# Side-chain replacements in a minibinder against desulfoferrodoxin

The starting design is an 89-residue helical minibinder that lays its second and third helices against bacterial desulfoferrodoxin.

Target: MREQKFFRCNHCGNVITKLVDSSVPVVCCGERMEELKANTTEASVEKHLPVVEQMGNGVFTVKVGGVPHPMTADHHIAFIYVQTAGGGLVAYLADKPEATFCRCAEEPTAVYEYCNLHGLWKTEF

Starting binder: SLEARMLAEIRVLMRRYRAADSEEKRVLRPEIYRRQNALYAALVPVARYMGYNEEEMDPRVRRAARRMIREHHNEINANYRELRQNPPQ

Computed backbone of the complex, before any changes:
Amino acid sequence: MREQKFFRCNHCGNVITKLVDSSVPVVCCGERMEELKANTTEASVEKHLPVVEQMGNGVFTVKVGGVPHPMTADHHIAFIYVQTAGGGLVAYLADKPEATFCRCAEEPTAVYEYCNLHGLWKTEF
Amino acid sequence: SLEARMLAEIRVLMRRYRAADSEEKRVLRPEIYRRQNALYAALVPVARYMGYNEEEMDPRVRRAARRMIREHHNEINANYRELRQNPPQ
Repeated sequence: MREQKFFRCNHCGNVITKLVDSSVPVVCCGERMEELKANTTEASVEKHLPVVEQMGNGVFTVKVGGVPHPMTADHHIAFIYVQTAGGGLVAYLADKPEATFCRCAEEPTAVYEYCNLHGLWKTEF
Repeated sequence: SLEARMLAEIRVLMRRYRAADSEEKRVLRPEIYRRQNALYAALVPVARYMGYNEEEMDPRVRRAARRMIREHHNEINANYRELRQNPPQ
């Protein structure tokens, strides 16, 4: 079972994940990128809790927060990432802090979301 | 609170799980998942209420609810991870 790791450059804001992890640190803007640890940022958990809703027929929606998280240029959820046993699905968000996914072949083991101000958040299964 | 009792019951089952042989683990696993799912589902309405009533809530009550959600969510996540990493043989 693979745990997905995400890394951020604190200078430019790049966020990456490694498809193959050689364990060699990645340098961006002259410094090693920081590994994001989910659920560790001091922020409003009520607005960042990843909420998974079953829609039936093998479809589920991930919503960010008990109420919708802001989606402005300065403060937004950049992506939702769904981890499965054999892979991952990413949705890049623009208008709504939510995305819909198919679990047809593989069950999710975790869902992640990244807030540009408040970091990485995760709900596991 | 209801959530605290739900978590306390989960903790009892997790302690049993860690000590269980493979046959007992197979019995405990679905019960723990059911209770985990129920507690997670119980956190969502609290988060929703806080988000919609942020300005009206007593700040001390709001901070306590926020702490409760964070602590319970973190432990729920850790338990799911432990179950995945320690399946029945």

Binder helix 2 runs past the target's short helix at E46 and K47, strand residue V51 and the G66–V67 loop. Helix 3 stretches from target V45 along the last strand, W121 to E124, to the terminal F125. All structures and binding changes here come from computation, not experiment. Each mutant is built on and compared with the incumbent, the best design so far.

## 1. A47I and R66K

Binder A47, in helix 2, touches target E46, while R66, in helix 3, lies against S44 and V45 and forms a salt bridge with E46. Predicted affinity is far lower. I47 reaches nothing new, and K66 keeps the bridge but leaves S44 and V45. Lysine may be too slender or isoleucine too cramped, but their effects cannot be separated.

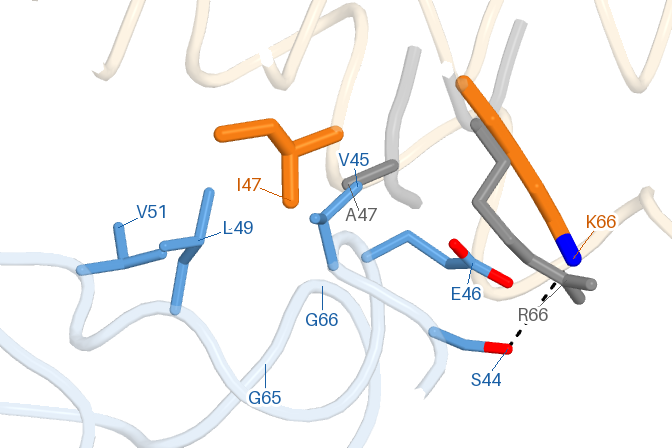
A47I and R66K near target S44, V45 and E46, with old side chains gray, new ones orange and target residues blue. Throughout, dashed lines are the polar contacts of just the one model drawn; a bond that most other predictions lack is treated as absent in the text.

## 2. A47M

The binder's small A47 reaches only target E46. Methionine is predicted to be helpful, and this mutant becomes the incumbent. M47 keeps E46 and extends to V51, G65 and G66. Its long, flexible side chain probably fills space between the target's helix and loop, where glycines leave the backbone accessible.

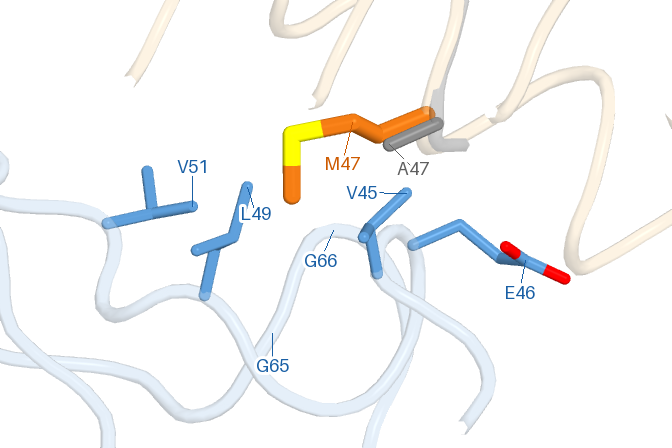
A47M among target E46, V51, G65 and G66.

## 3. E54K

Binder E54, in helix 2, forms a salt bridge with target K47. Reversing its charge is predicted to be harmless, with no gain, so E54 stays. K54 now sits near a like charge. Perhaps water screens this pair, making both attraction and repulsion weak.

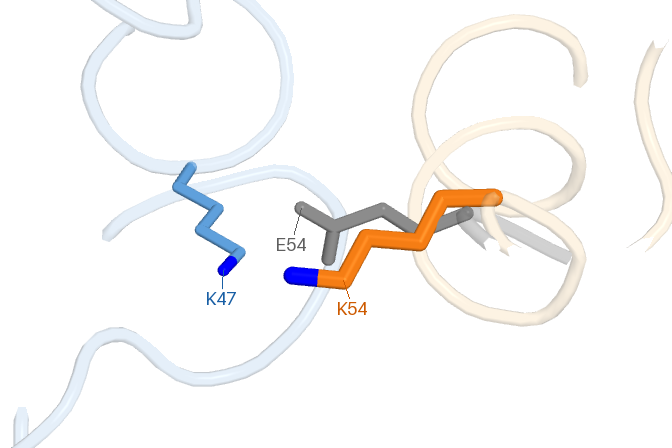
E54K beside target K47.

## 4. N77T

In helix 3, binder N77 hydrogen-bonds to the backbone of target K122 and E124. Computed binding goes down. T77 still touches E124 but loses those bonds, and binder R84 lets go of target T109. Threonine probably cannot stand in for an amide that offers the strand both a donor and an acceptor.

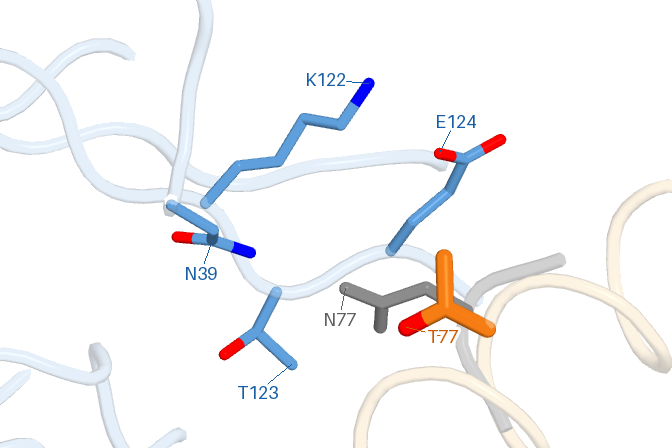
N77T alongside target K122, T123 and E124.

## 5. H73L

Binder H73, in helix 3, rests against target L49 and T123 and hydrogen-bonds to the latter. The replacement is predicted to be very damaging. Leucine retains L49 but loses T123 entirely, suggesting that this site needs histidine's combination of a flat ring and polar nitrogens.

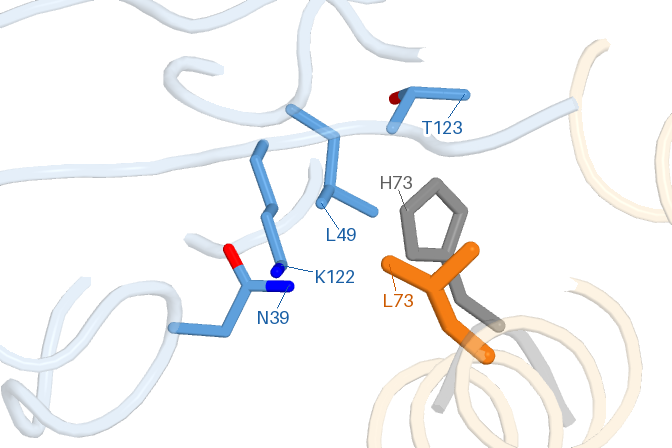
H73L with target L49, K122 and T123.

## 6. M47T

The incumbent's M47 spans target E46, V51, G65 and G66. With threonine, predicted binding is much weaker. Only the E46 contact survives, and a new hydrogen bond from binder R48 to the G66 backbone does not compensate. The short, branched side chain probably reopens the space methionine fills.

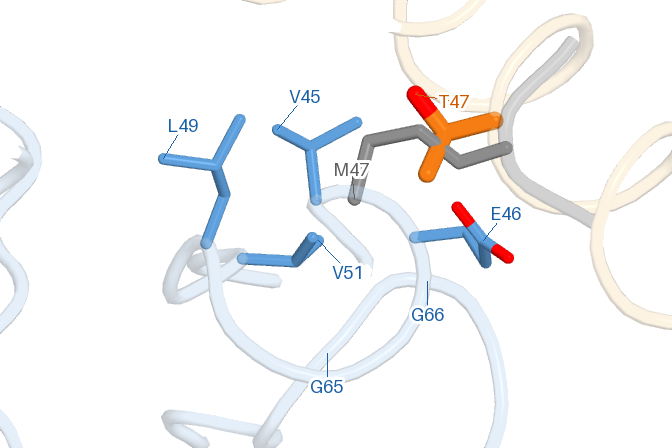
M47T near target E46, V51, G65 and G66.

## 7. N77E

This mutant puts an acid in place of binder N77, whose amide bonds to the backbone of target K122 and E124. It is predicted to be harmful. E77 keeps a backbone bond to E124 but loses the one to K122 and brings negative charge near the E124 side chain. Both repulsion and extra length may contribute.

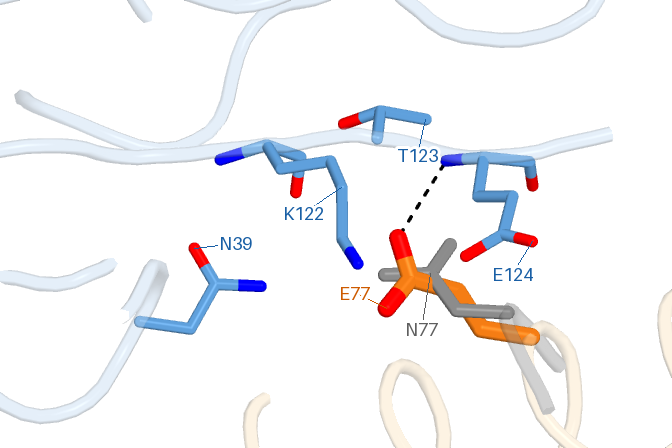
N77E next to target K122, T123 and E124.

## 8. H73Q and Y80I

Binder H73 contacts target L49 and T123, and Y80, farther along helix 3, covers E124 and F125. Computed binding drops sharply. I80 keeps its partners, whereas Q73 loses T123, just as leucine does. That parallel suggests polarity alone cannot replace histidine, although removing the ring at 80 may also cost something.

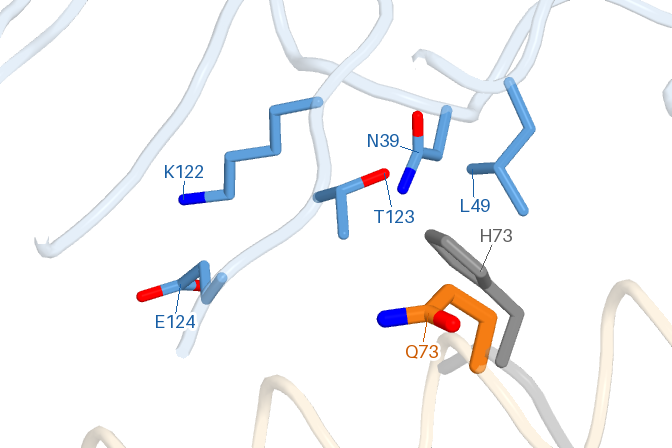
H73Q with target L49, K122 and T123.

## 9. V44I and R84N

Binder V44, in helix 2, touches target V51. R84, at the end of helix 3, bonds to the backbone of target T109 and F125 and pairs with E124. Predicted affinity is lower. I44 still meets V51, while N84 keeps the F125 bond and touches M1 but gives up T109 and the salt bridge. Losing arginine's reach and charge is a plausible cause, though neither replacement is tested alone.

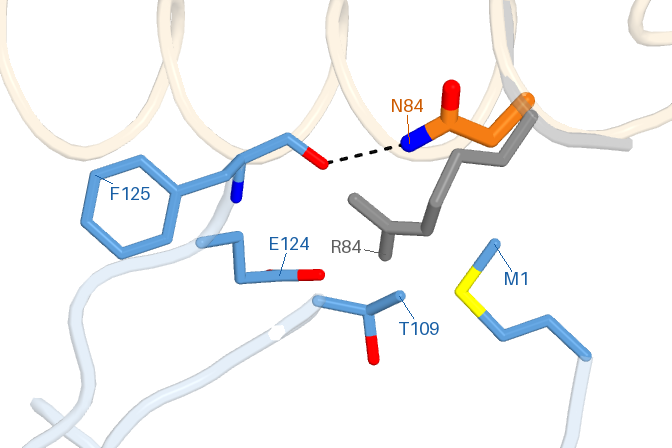
R84N among target M1, T109, E124 and F125.

## 10. R70L and Y80F

In helix 3, binder R70 bonds to the backbone of target N39, T41 and A43 and leans on V45 and W121, while Y80 covers E124 and F125. The pair is predicted to be advantageous, and both are carried forward. L70 sits against N39 and V45, and F80 keeps tyrosine's partners. Binder N74 gains a hydrogen bond to N39, and H73 one to the K122 backbone. Leucine may let its neighbors settle better, but the credit belongs to the pair.

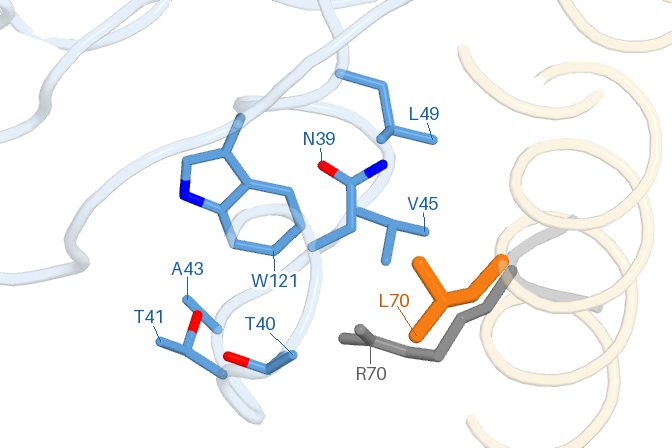
R70L with target N39, T41, A43, V45 and W121.

## 11. Y40M

In the incumbent, Y40 of helix 2 touches target T123 and F125 and bonds to the E124 backbone. Computed binding is essentially unchanged, and tyrosine stays. M40 holds only T123, so tyrosine's other contacts seem to add little.

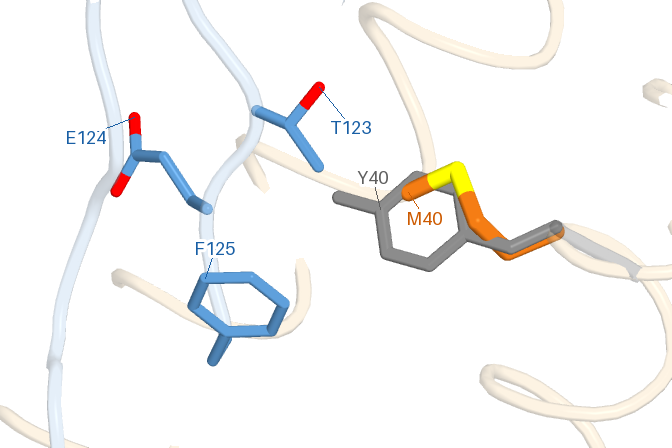
Y40M beside target T123, E124 and F125.

## 12. Y52W

Binder Y52, in helix 2, rests on target V67. Tryptophan is predicted to be tolerated, without displacing the incumbent. W52 finds no lasting partner, and binder M47 loses target G65, which suggests that these particular loop contacts are dispensable.

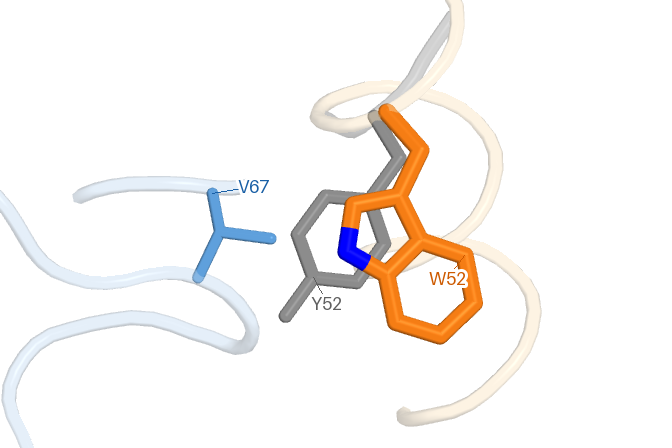
Y52W near target V67.

## 13. M47L

Binder M47 now lies against target E46, G65 and G66. Leucine makes predicted binding weaker. L47 contacts V45, E46 and L49 and no longer reaches the loop. Since both residues are hydrophobic, methionine's unbranched length is the likely advantage.

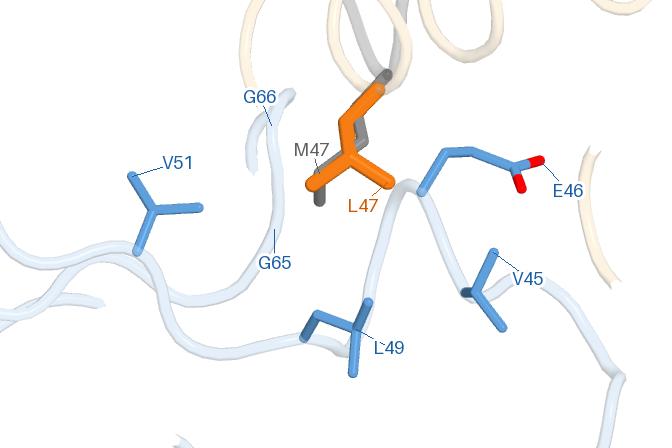
M47L among target V45, E46, L49, G65 and G66.

## 14. M50I

Binder M50, a helical turn from M47, touches target E46. Computed binding goes up, and I50 joins the incumbent. Its partner is still E46, so the contacts do not explain the gain. A less flexible side chain may give up less freedom on binding.

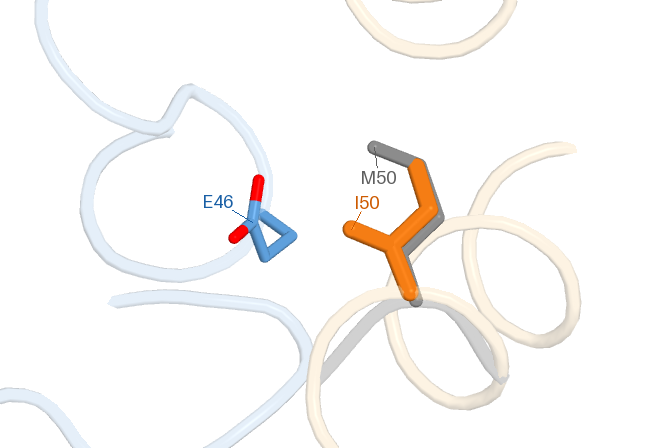
M50I against target E46.

## 15. I50V

This replacement trims a carbon from binder I50, which contacts target E46. Predicted affinity holds about level, and isoleucine is kept. V50 also reaches E46, consistent with a compact, branched side chain being enough here.

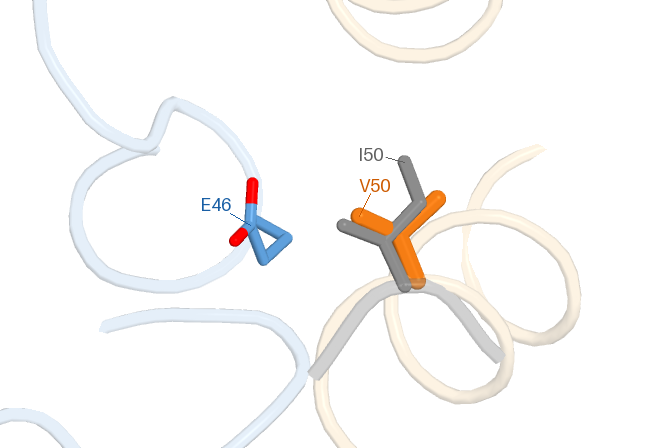
I50V beside target E46.

## 16. I69V and F80L

In helix 3, binder I69 touches target V45, and F80 covers E124 and F125. Together the replacements are predicted to be harmful. Both new residues keep those partners, while binder Y40 shifts from E124 and F125 to the backbone of P50 and V52. The smaller side chains may fit less snugly, though either could be responsible.

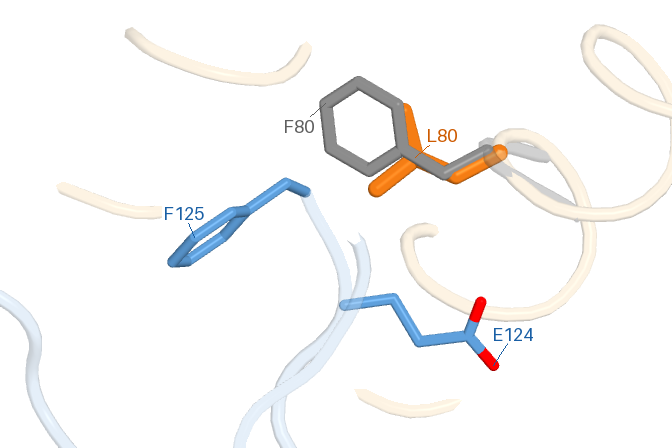
F80L with target E124 and F125.

## 17. I69L and F80L

Here binder I69, on target V45, and F80, on E124 and F125, both become leucine. Predicted binding is weaker. Their partners persist, but binder Y40 again loses F125. The shared F80L hints that a ring suits the target's terminus, although it is never isolated from a change at 69.

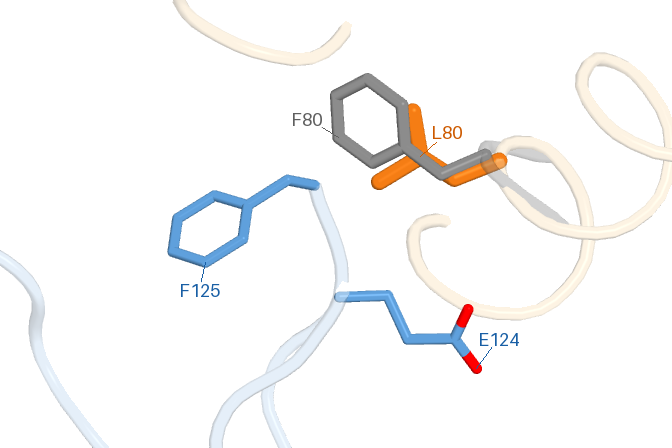
F80L in this mutant, next to target E124 and F125.

## 18. I50R and N77S

Binder I50 contacts target E46, and N77 bonds to the backbone of K122 and E124. Computed binding falls. R50 gains a salt bridge with E46, but binder R66 loses its own, and E54 loses its bridge to target K47. S77 makes no backbone bonds. The arginines may compete for one acid, and the loss at 77 echoes the threonine mutant.

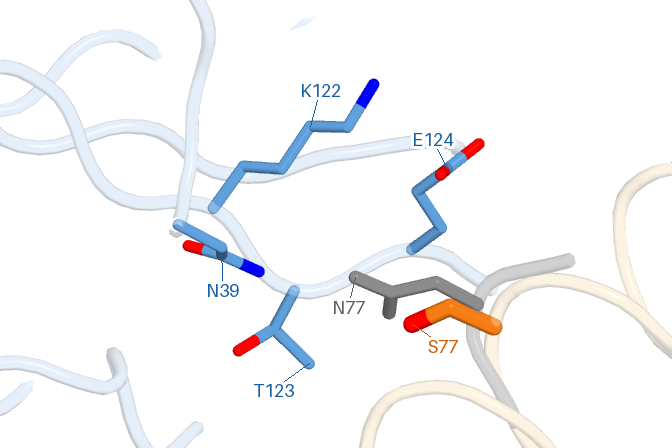
N77S alongside target K122, T123 and E124.

## 19. N37S and R66V

Binder N37, in helix 2, only grazes target F125, whereas R66 bonds to S44, lies along V45 and pairs with E46. The combination is predicted to be damaging. S37 has no persistent contact, and V66 retains just V45. Arginine's lost polar contacts are the likelier cause, though N37S cannot be excluded.

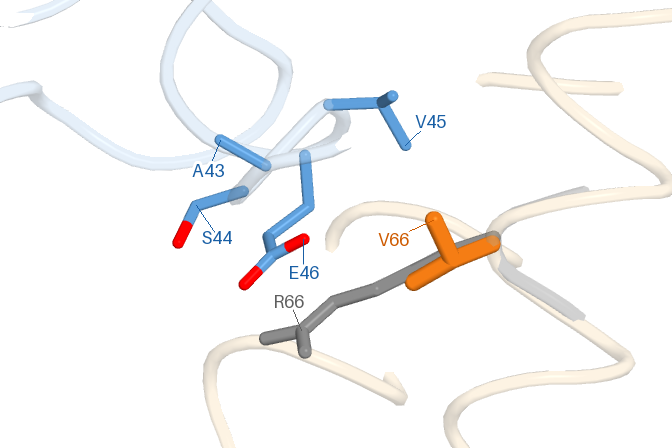
R66V near target A43, S44, V45 and E46.

## What this target wants

The best design is mutant 14, carrying A47M, M50I, R70L and Y80F. Its predicted binding is far stronger than the starting design's, and its interface is modelled with confidence.

Final binder: SLEARMLAEIRVLMRRYRAADSEEKRVLRPEIYRRQNALYAALVPVMRYIGYNEEEMDPRVRRAARRMILEHHNEINANFRELRQNPPQ

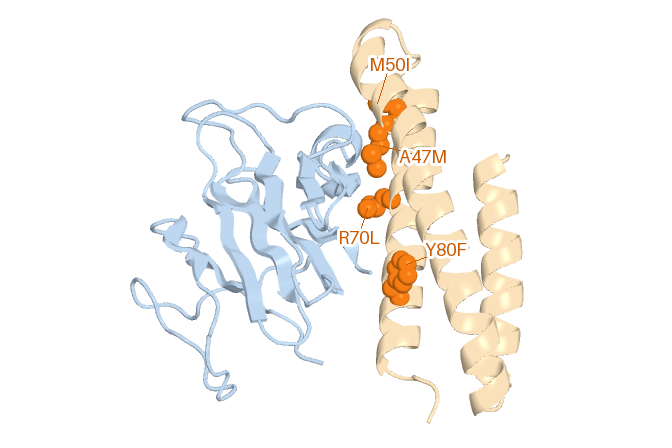
The final complex, with the target pale blue, the binder pale orange and side chains that differ from the start as orange spheres.

On binder helix 2, the predictions favor a long, unbranched methionine at 47, reaching from target E46 to the glycine loop, and compact isoleucine or valine at 50. Positions 40, 52 and 54 each tolerate the replacement tried.

On helix 3, they favor precise polar contacts with the target's last strand: histidine at 73 for T123 and asparagine at 77 for the backbone. Paired replacements give less direct support for arginines at 66 and 84, facing target E46 and E124, and for leucine at 70 together with phenylalanine at 80.

The predictions argue against short or branched residues at 47, trading away the histidine at 73, and shortening or acidifying 77. Removing the ring at 80 is probably also best avoided.